# Fitting a nanobody to a SnoaL-like domain

The target was a SnoaL-like domain-containing protein from Actinomycetes.

Target sequence: MTTRTPTVLDRYIGLADRAVHEEAALQELLALFAPGATVRIGPEPVRGREAVAAFYRAHFAALADSRHYWNTTVLEDGTLRAEWAAAARTADGGLMTVAGVEHARVDADGLIADLHNTFTRPPG

Starting nanobody, numbered sequentially along the chain: QLQLVESGGGLVQAGGSLRLSCTASGSSLAMGWFRQGPGKEREFVAVIKRDGVSAYYVDSVKGRFTISRDNAKNTLYLQMNSLKSEDTAVYYCAAATLVGGSRLYWGKGTRVTVSS

The predicted pose of the binder on its target:
């Protein structure tokens, strides 16, 4: 078993499955973002604490369950990159598989300032 | 696109009740209520998953507000009891889908004014 100190991107993805079920995990995940953060997971980017919180609350409420696996790389410029895949049950009982690549830019306080996902296997 | 239309807002005295409704043009995986008070950012109020059972509320409304949905009619409700002046806000219906990635749709809002 190989271990390393988790990056903030590892903590973010690692919280996702719990955030579907647990308000505390959702709040932990939201706390990883800088106040002015920009997030692009779906078709439209969202910016700022209020919009990011509304987005993730809606995102996790749309799911009944999920399981993520991922690998993280620290790029030369300090950007964090994660290749990820997940199986999920949607809140209507459907089943889906999704995968993508996420890039996270981290600010001086260690918070995610920019998160950009590109799907390699999109939902739906 | 998913369209959301709220209704049921109005003027009510403190301690009173109101029931908000939101009709969606199609199905969604989750629906919820947000509100924006005078001079404040929009804040979360309550959310309910499509199962009609899994609901979560902001602490300030627990025990006073009840969220529910009727999936056959694509309609979301918010029963607001024991209203307080700090509940004065524009209330926004929101709905979530996963088509093409996570997407959040908003209604235009309905105004609730709680007078003392």
């Amino acid at each position: 078993m190989t271990t390393r100190t988790p990056t903030v991107l590892d903590r973010y993805i690692g919280l996702a499955d719990r955030a579907v079920h647990e308000e505390a995990a959702l709040q932990e995940l939201l706390a990883l973002f800088a106040p002015g953060a920009t997030v692009r997971i779906g078709p439209e980017p969202v910016r700022g604490r209020e919009a990011v919180a509304a987005f993730y609350r809606a995102h996790f409420a749309a799911l009944a369950d999920s399981r993520h696996y991922w690998n993280t790389t620290v790029l030369e410029d300090g950007t964090l990159r994660a290749e990820w895949a997940a199986a999920a049950r949607t809140a209507d009982g459907g089943l889906m598989t999704v995968a993508g690549v996420e890039h996270a830019r981290v600010d001086a306080d260690g918070l995610i300032a920019d998160l950009h996902n590109t799907f390699t296997r999109p939902p739906g | 696109q998913l369209q959301l239309v709220e209704s049921g807002g109005g003027l009510v005295q403190a301690g009173g009740s109101l029931r908000l409704s939101c009709t969606a043009s199609g199905s969604s995986l989750a629906m919820g209520w947000f509100r924006q008070g005078p001079g404040k950012e929009r804040e979360f109020v309550a959310v309910i998953k499509r199962d009609g059972v899994s609901a979560y509320y902001v602490d300030s409304v627990k025990g006073r507000f009840t969220i529910s949905r009727d999936n056959a009619k694509n309609t979301l409700y918010l029963q607001m009891n024991s209203l307080k002046s700090e509940d004065t806000a524009v209330y926004y219906c929101a709905a979530a889908t996963l088509v093409g990635g996570s997407r959040l749709y908003w209604g235009k809002g309905t105004r609730v004014t709680v007078s003392s």

All structures and binding effects described here were computed rather than measured.

## Around target Ala58, Ala62 and Asp92

Round 1 evaluated L29I, and this binder was predicted to bind far more weakly than the starting design. Binder Leu29 had rested against target Ala62, Thr90 and Asp92, bridging a helix and the neighbouring chain segment. With isoleucine, the complex could not be modelled reliably. The two side chains are isomers, so moving the branch next to the backbone may have spoiled the fit.

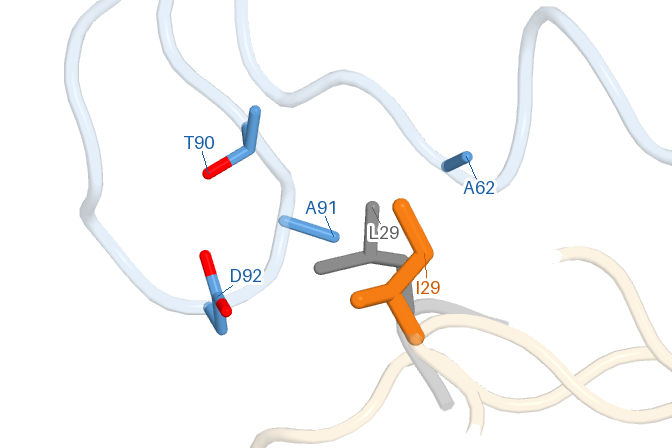
L29I beside target Ala62, Thr90 and Asp92, with the old side chain gray, the new one orange and target residues blue. Each close-up shows one of several predicted models, with close polar atoms joined by dashes; only those that persist from model to model count as bonds in the text.

In round 2, the L98V variant was set against the starting design, and its computed binding was far inferior. Binder Leu98 had touched target Ala62 and Met96, whereas the variant had no dependable placement. Valine is one carbon shorter and perhaps could not reach this nonpolar pair.

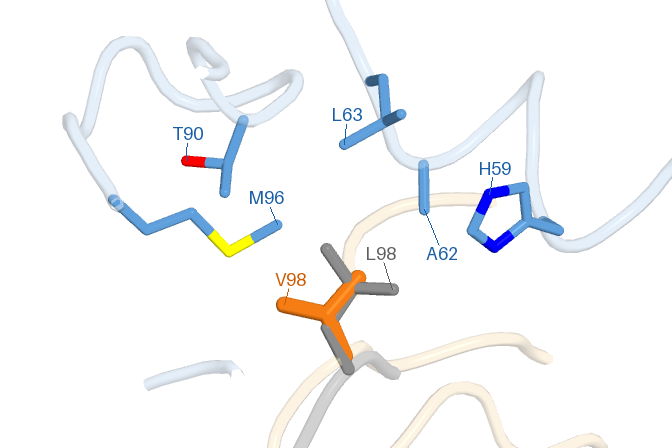
L98V with target His59, Ala62, Leu63, Thr90 and Met96.

Round 3 compared A96W with the starting design: the variant was predicted to bind much more weakly. Binder Ala96 had met Ala58 on the target helix, and no credible complex emerged with tryptophan. Two facing alanines let the backbones approach closely, probably leaving no room for an indole ring.

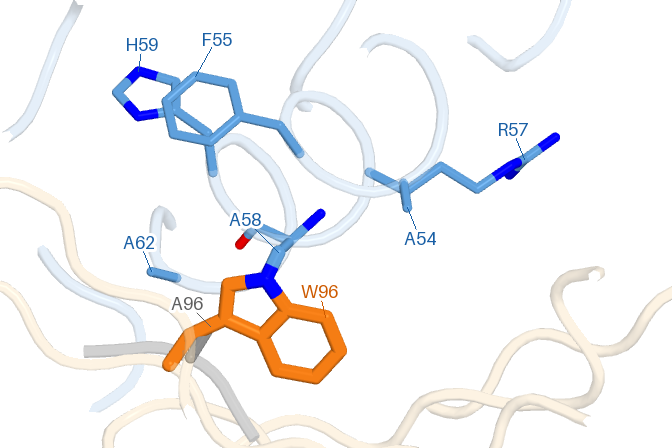
A96W beside the target helix, including Ala54, Ala58 and Ala62.

The R50S mutation of round 4 seemed to do nothing to predicted binding. Binder Arg50 had lain against target Ala91 and Asp92, and serine instead hydrogen-bonded to their backbone. The long, charged side chain thus appeared dispensable, although the mutation was not kept.

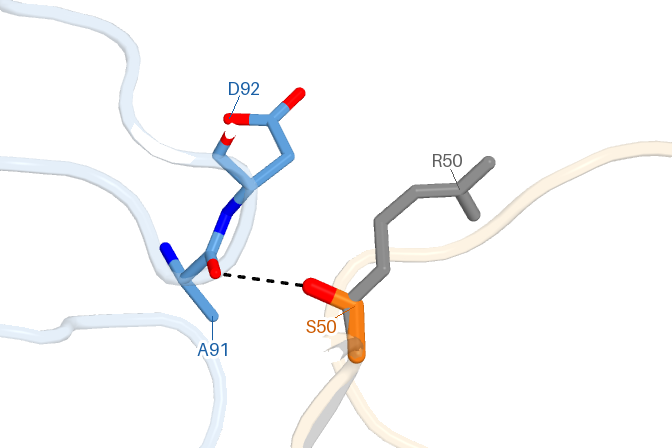
R50S with target Ala91 and Asp92.

Round 5 evaluated L29Y, and this binder was expected to bind far more weakly than the starting design, still the best so far. Leucine's contacts with target Ala62, Thr90 and Asp92 gave way to an uncertain binding mode. A large aromatic ring had now fared as poorly as isoleucine, suggesting a site sensitive to both size and shape.

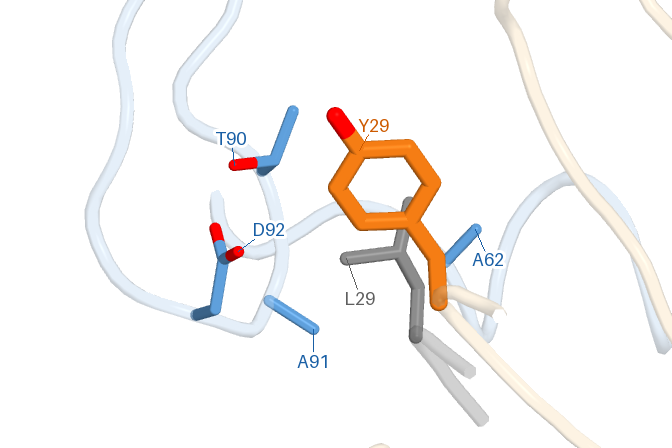
L29Y with target Ala62, Thr90, Ala91 and Asp92.

## The target helix and nearby loops

In round 6, the L104I variant was set against the starting design, and its predicted binding was superior. Both leucine and isoleucine at binder position 104 touched target Ala54 and Ala58, one helical turn apart. The unchanged partners did not explain the gain, though isoleucine may have fitted this nonpolar surface more snugly. L104I was carried forward.

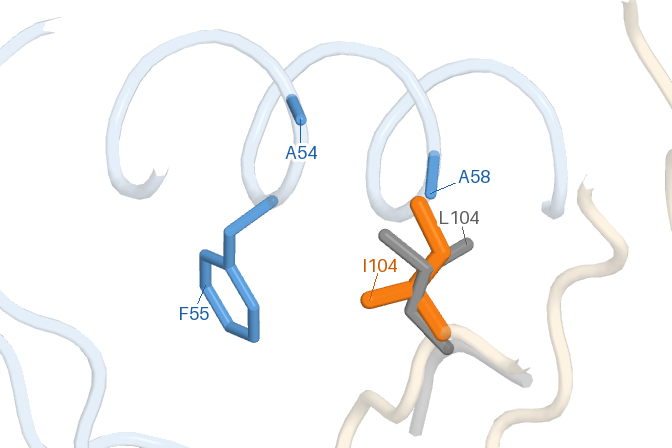
L104I with target Ala54, Phe55 and Ala58.

Round 7 compared G100S with the best design so far: the variant bound much more weakly in the prediction. Binder Gly100 had grazed target Pro43, Phe119 and Pro123, while serine brushed only Pro123. Binder Arg103 also lost its contact with target Pro43 and its salt bridge to Glu44. Glycine permits backbone angles that other residues disfavor, so serine may have reshaped the loop and displaced the arginine.

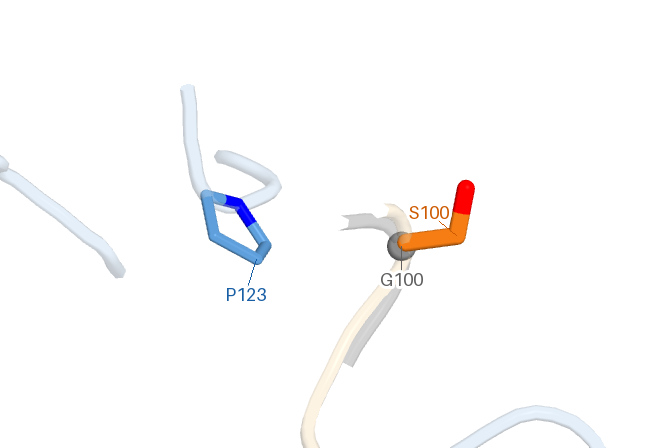
G100S with target Pro123.

The K49I mutation of round 8 seemed to hurt computed binding severely. Binder Lys49 had hydrogen-bonded to the backbone of target Val20 and Leu63 while leaning on Ala61 and Ala91. The variant could not be placed with confidence. An isoleucine side chain cannot donate hydrogen bonds, a likely reason for the loss.

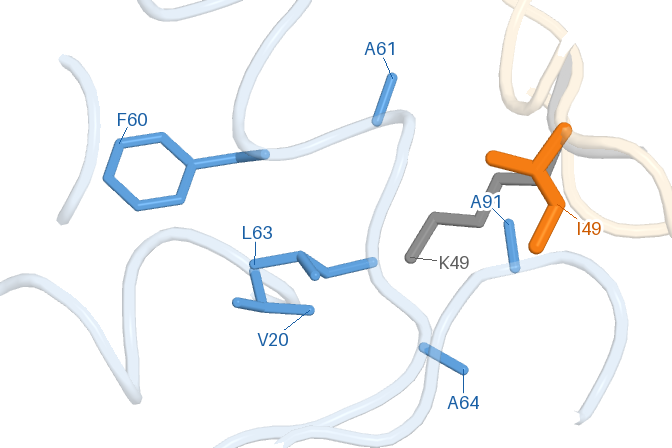
K49I, overlaid on the earlier design's pose, with target Val20, Ala61, Leu63 and Ala91.

Round 9 evaluated L29V, and this binder was predicted to bind far more weakly than the best design so far. No trustworthy complex showed whether valine could replace leucine against target Ala62, Thr90 and Asp92. Smaller, larger and isomeric replacements had all lost heavily, which pointed to a need for leucine's particular reach and branching.

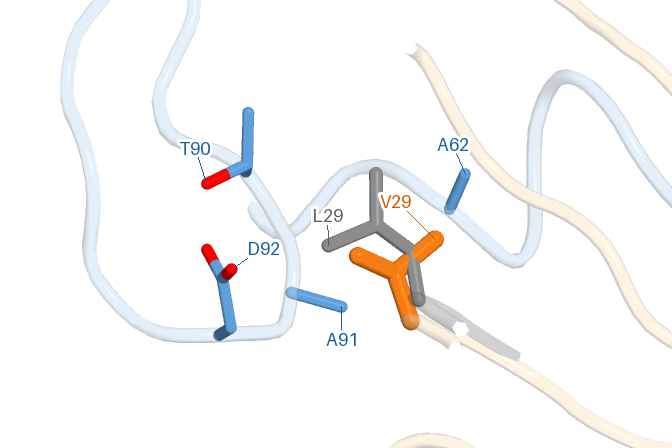
L29V with target Ala62, Thr90, Ala91 and Asp92.

In round 10, K49V was set against the best design so far, and its modelled binding was far inferior. As with isoleucine, the binder's placement was unresolved. Neither branched hydrocarbon could reproduce lysine's hydrogen bonds to target Val20 and Leu63, supporting the inference that its length and amino group mattered.

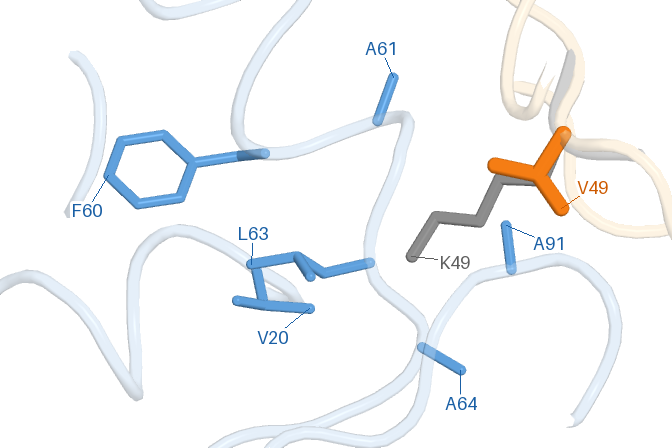
K49V, overlaid on the earlier design's pose, with target Val20, Ala61, Leu63 and Ala91.

Round 11 compared G101L with the best design so far: the variant was expected to bind much more weakly. Binder Gly101 had only skimmed target Gly42, Pro43, Phe119 and Pro123, yet leucine left no reliable binding mode. Light contact need not mean spare room, and the added bulk may have crowded the target or distorted the binder's loop.

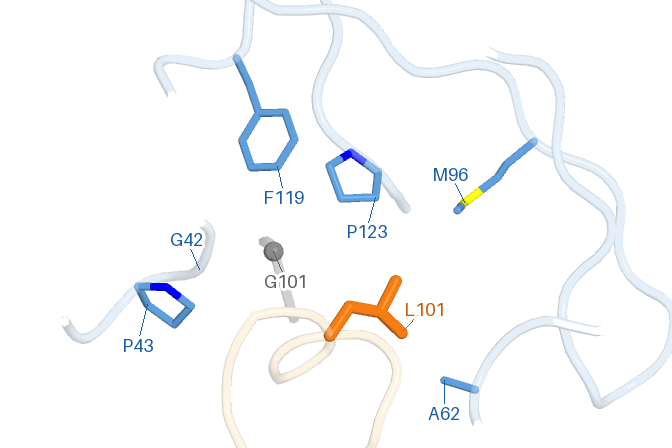
G101L, overlaid on the earlier design's pose, with target Gly42, Pro43, Phe119 and Pro123.

## Between target Pro43 and His59

The S102T mutation of round 12 seemed to help predicted binding. Like serine, binder Thr102 sat against target Phe55 and His59 and hydrogen-bonded to His59. Threonine retains the hydroxyl and adds a methyl group, which plausibly filled space beside the two rings. S102T joined L104I in the best design so far.

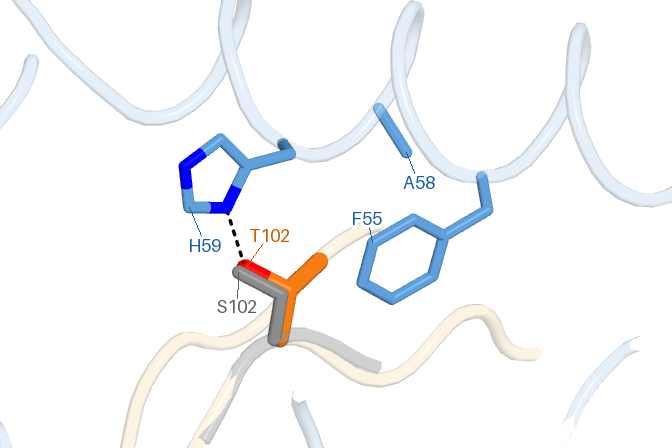
S102T with target Phe55, Ala58 and His59.

Round 13 evaluated G101I, and this binder was computed to bind more weakly than that double mutant. Isoleucine made firmer contact with target Gly42 than glycine had. However, binder Gly100 lost a backbone hydrogen bond to target Pro123, and binder Arg103 no longer rested on target Pro43. Together with G101L, this suggested that bulk here disturbed the surrounding loop.

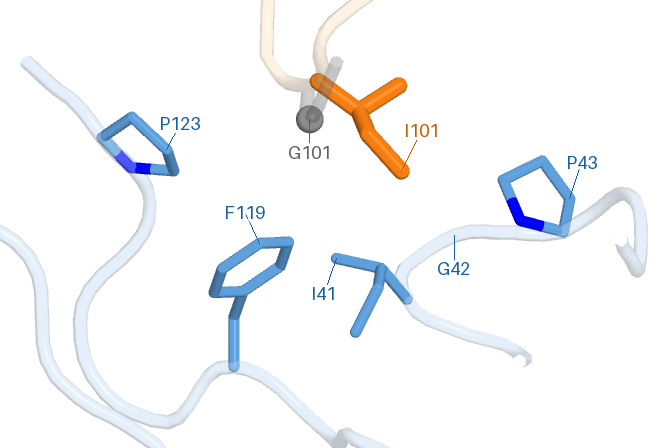
G101I with target Gly42, Pro43, Phe119 and Pro123.

In round 14, T102K was set against the best design so far, and its predicted binding was far inferior. Threonine had fitted against target Phe55 and His59, hydrogen-bonding to the latter, but lysine yielded no convincing complex. A site that accepted two small hydroxyl-bearing residues probably could not house a long, charged one.

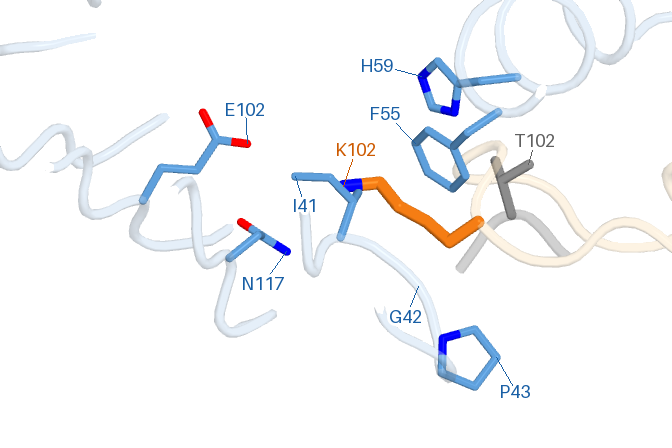
T102K, overlaid on the earlier design's pose, with target Pro43, Phe55 and His59.

Round 15 compared I104V with the best design so far: the two were predicted to bind about equally. Binder Ile104 had touched target Ala54 and Ala58, whereas valine touched Phe55 and Ala58, and binder Leu98 gained a contact with target Thr90. These shifts may have offset the lost carbon. Isoleucine was retained.

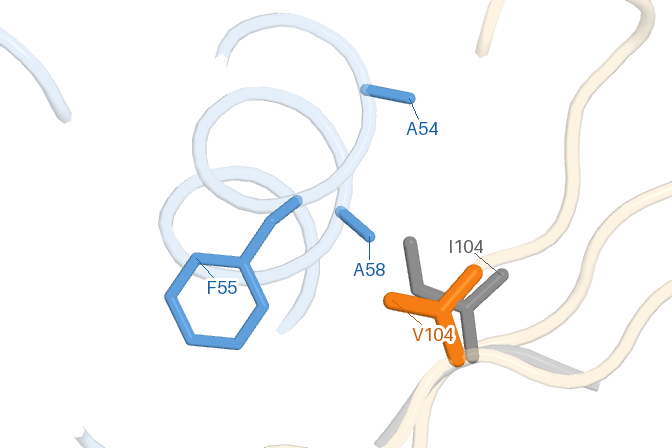
I104V with target Ala54, Phe55 and Ala58.

## The target loop at Ala91 and Asp92

The R50A mutation of round 16 seemed to help computed binding, and it was kept. Binder Ala50 lay against target Ala91 and Asp92, as arginine had. Alanine may have supplied that contact without the cost of immobilizing a long, flexible side chain. Serine, also small, had brought no gain, so a nonpolar group perhaps suited the spot better, though the contacts did not settle this.

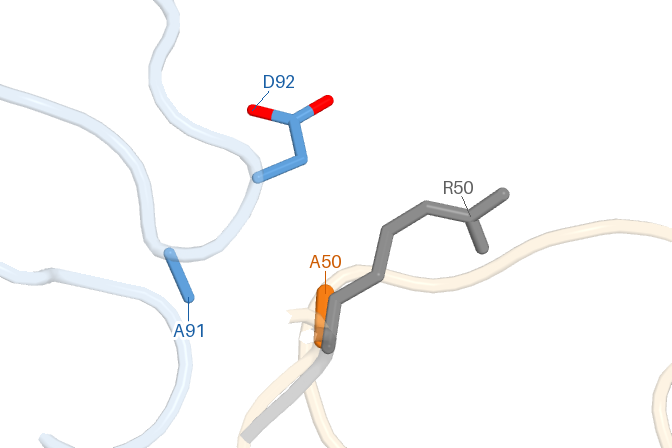
R50A with target Ala91 and Asp92.

## The whole interface

The best design overall was R50A+S102T+L104I, which was predicted to bind far better than the starting nanobody and had a confidently modelled interface.

Final sequence: QLQLVESGGGLVQAGGSLRLSCTASGSSLAMGWFRQGPGKEREFVAVIKADGVSAYYVDSVKGRFTISRDNAKNTLYLQMNSLKSEDTAVYYCAAATLVGGTRIYWGKGTRVTVSS

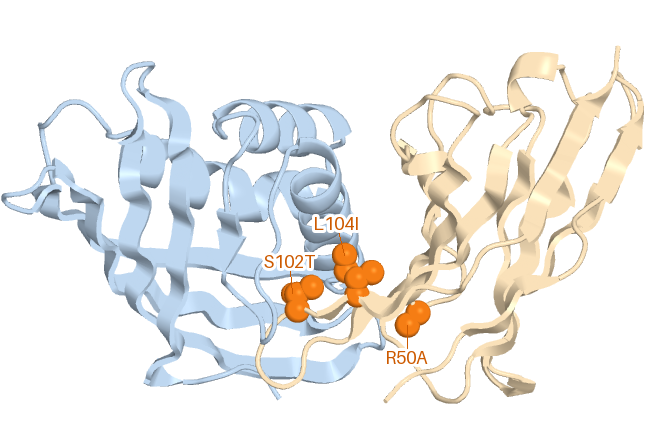
The final complex, with the target pale blue, the binder pale orange and the side chains of R50A+S102T+L104I as orange spheres.

The predictions favored a binder that covered the target helix from Ala54 to Ala62 with closely fitted, mostly nonpolar side chains. On the binder, this meant leucine at 29 and 98, alanine at 96, and a β-branched isoleucine or valine at 104. Alanine at 50 suited the adjacent target loop. Binder Ala30, Phe34, Phe44, Val47 and Trp106 also lined the helix, but were never varied.

The favored polar residues were binder Lys49, reaching the target backbone at Val20 and Leu63, and binder Thr102, offering a hydroxyl to target His59. Binder Arg42 and Arg103 formed modelled salt bridges with target Glu50 and Glu44, respectively, although neither was tested directly.

The predictions argued against replacing binder Gly100 or Gly101, reshaping Leu29, shortening Leu98, placing large residues at 96 or 102, or exchanging Lys49 for a branched hydrocarbon. Each predicted gain came from a side chain that changed in size or shape while keeping its existing partners on the target.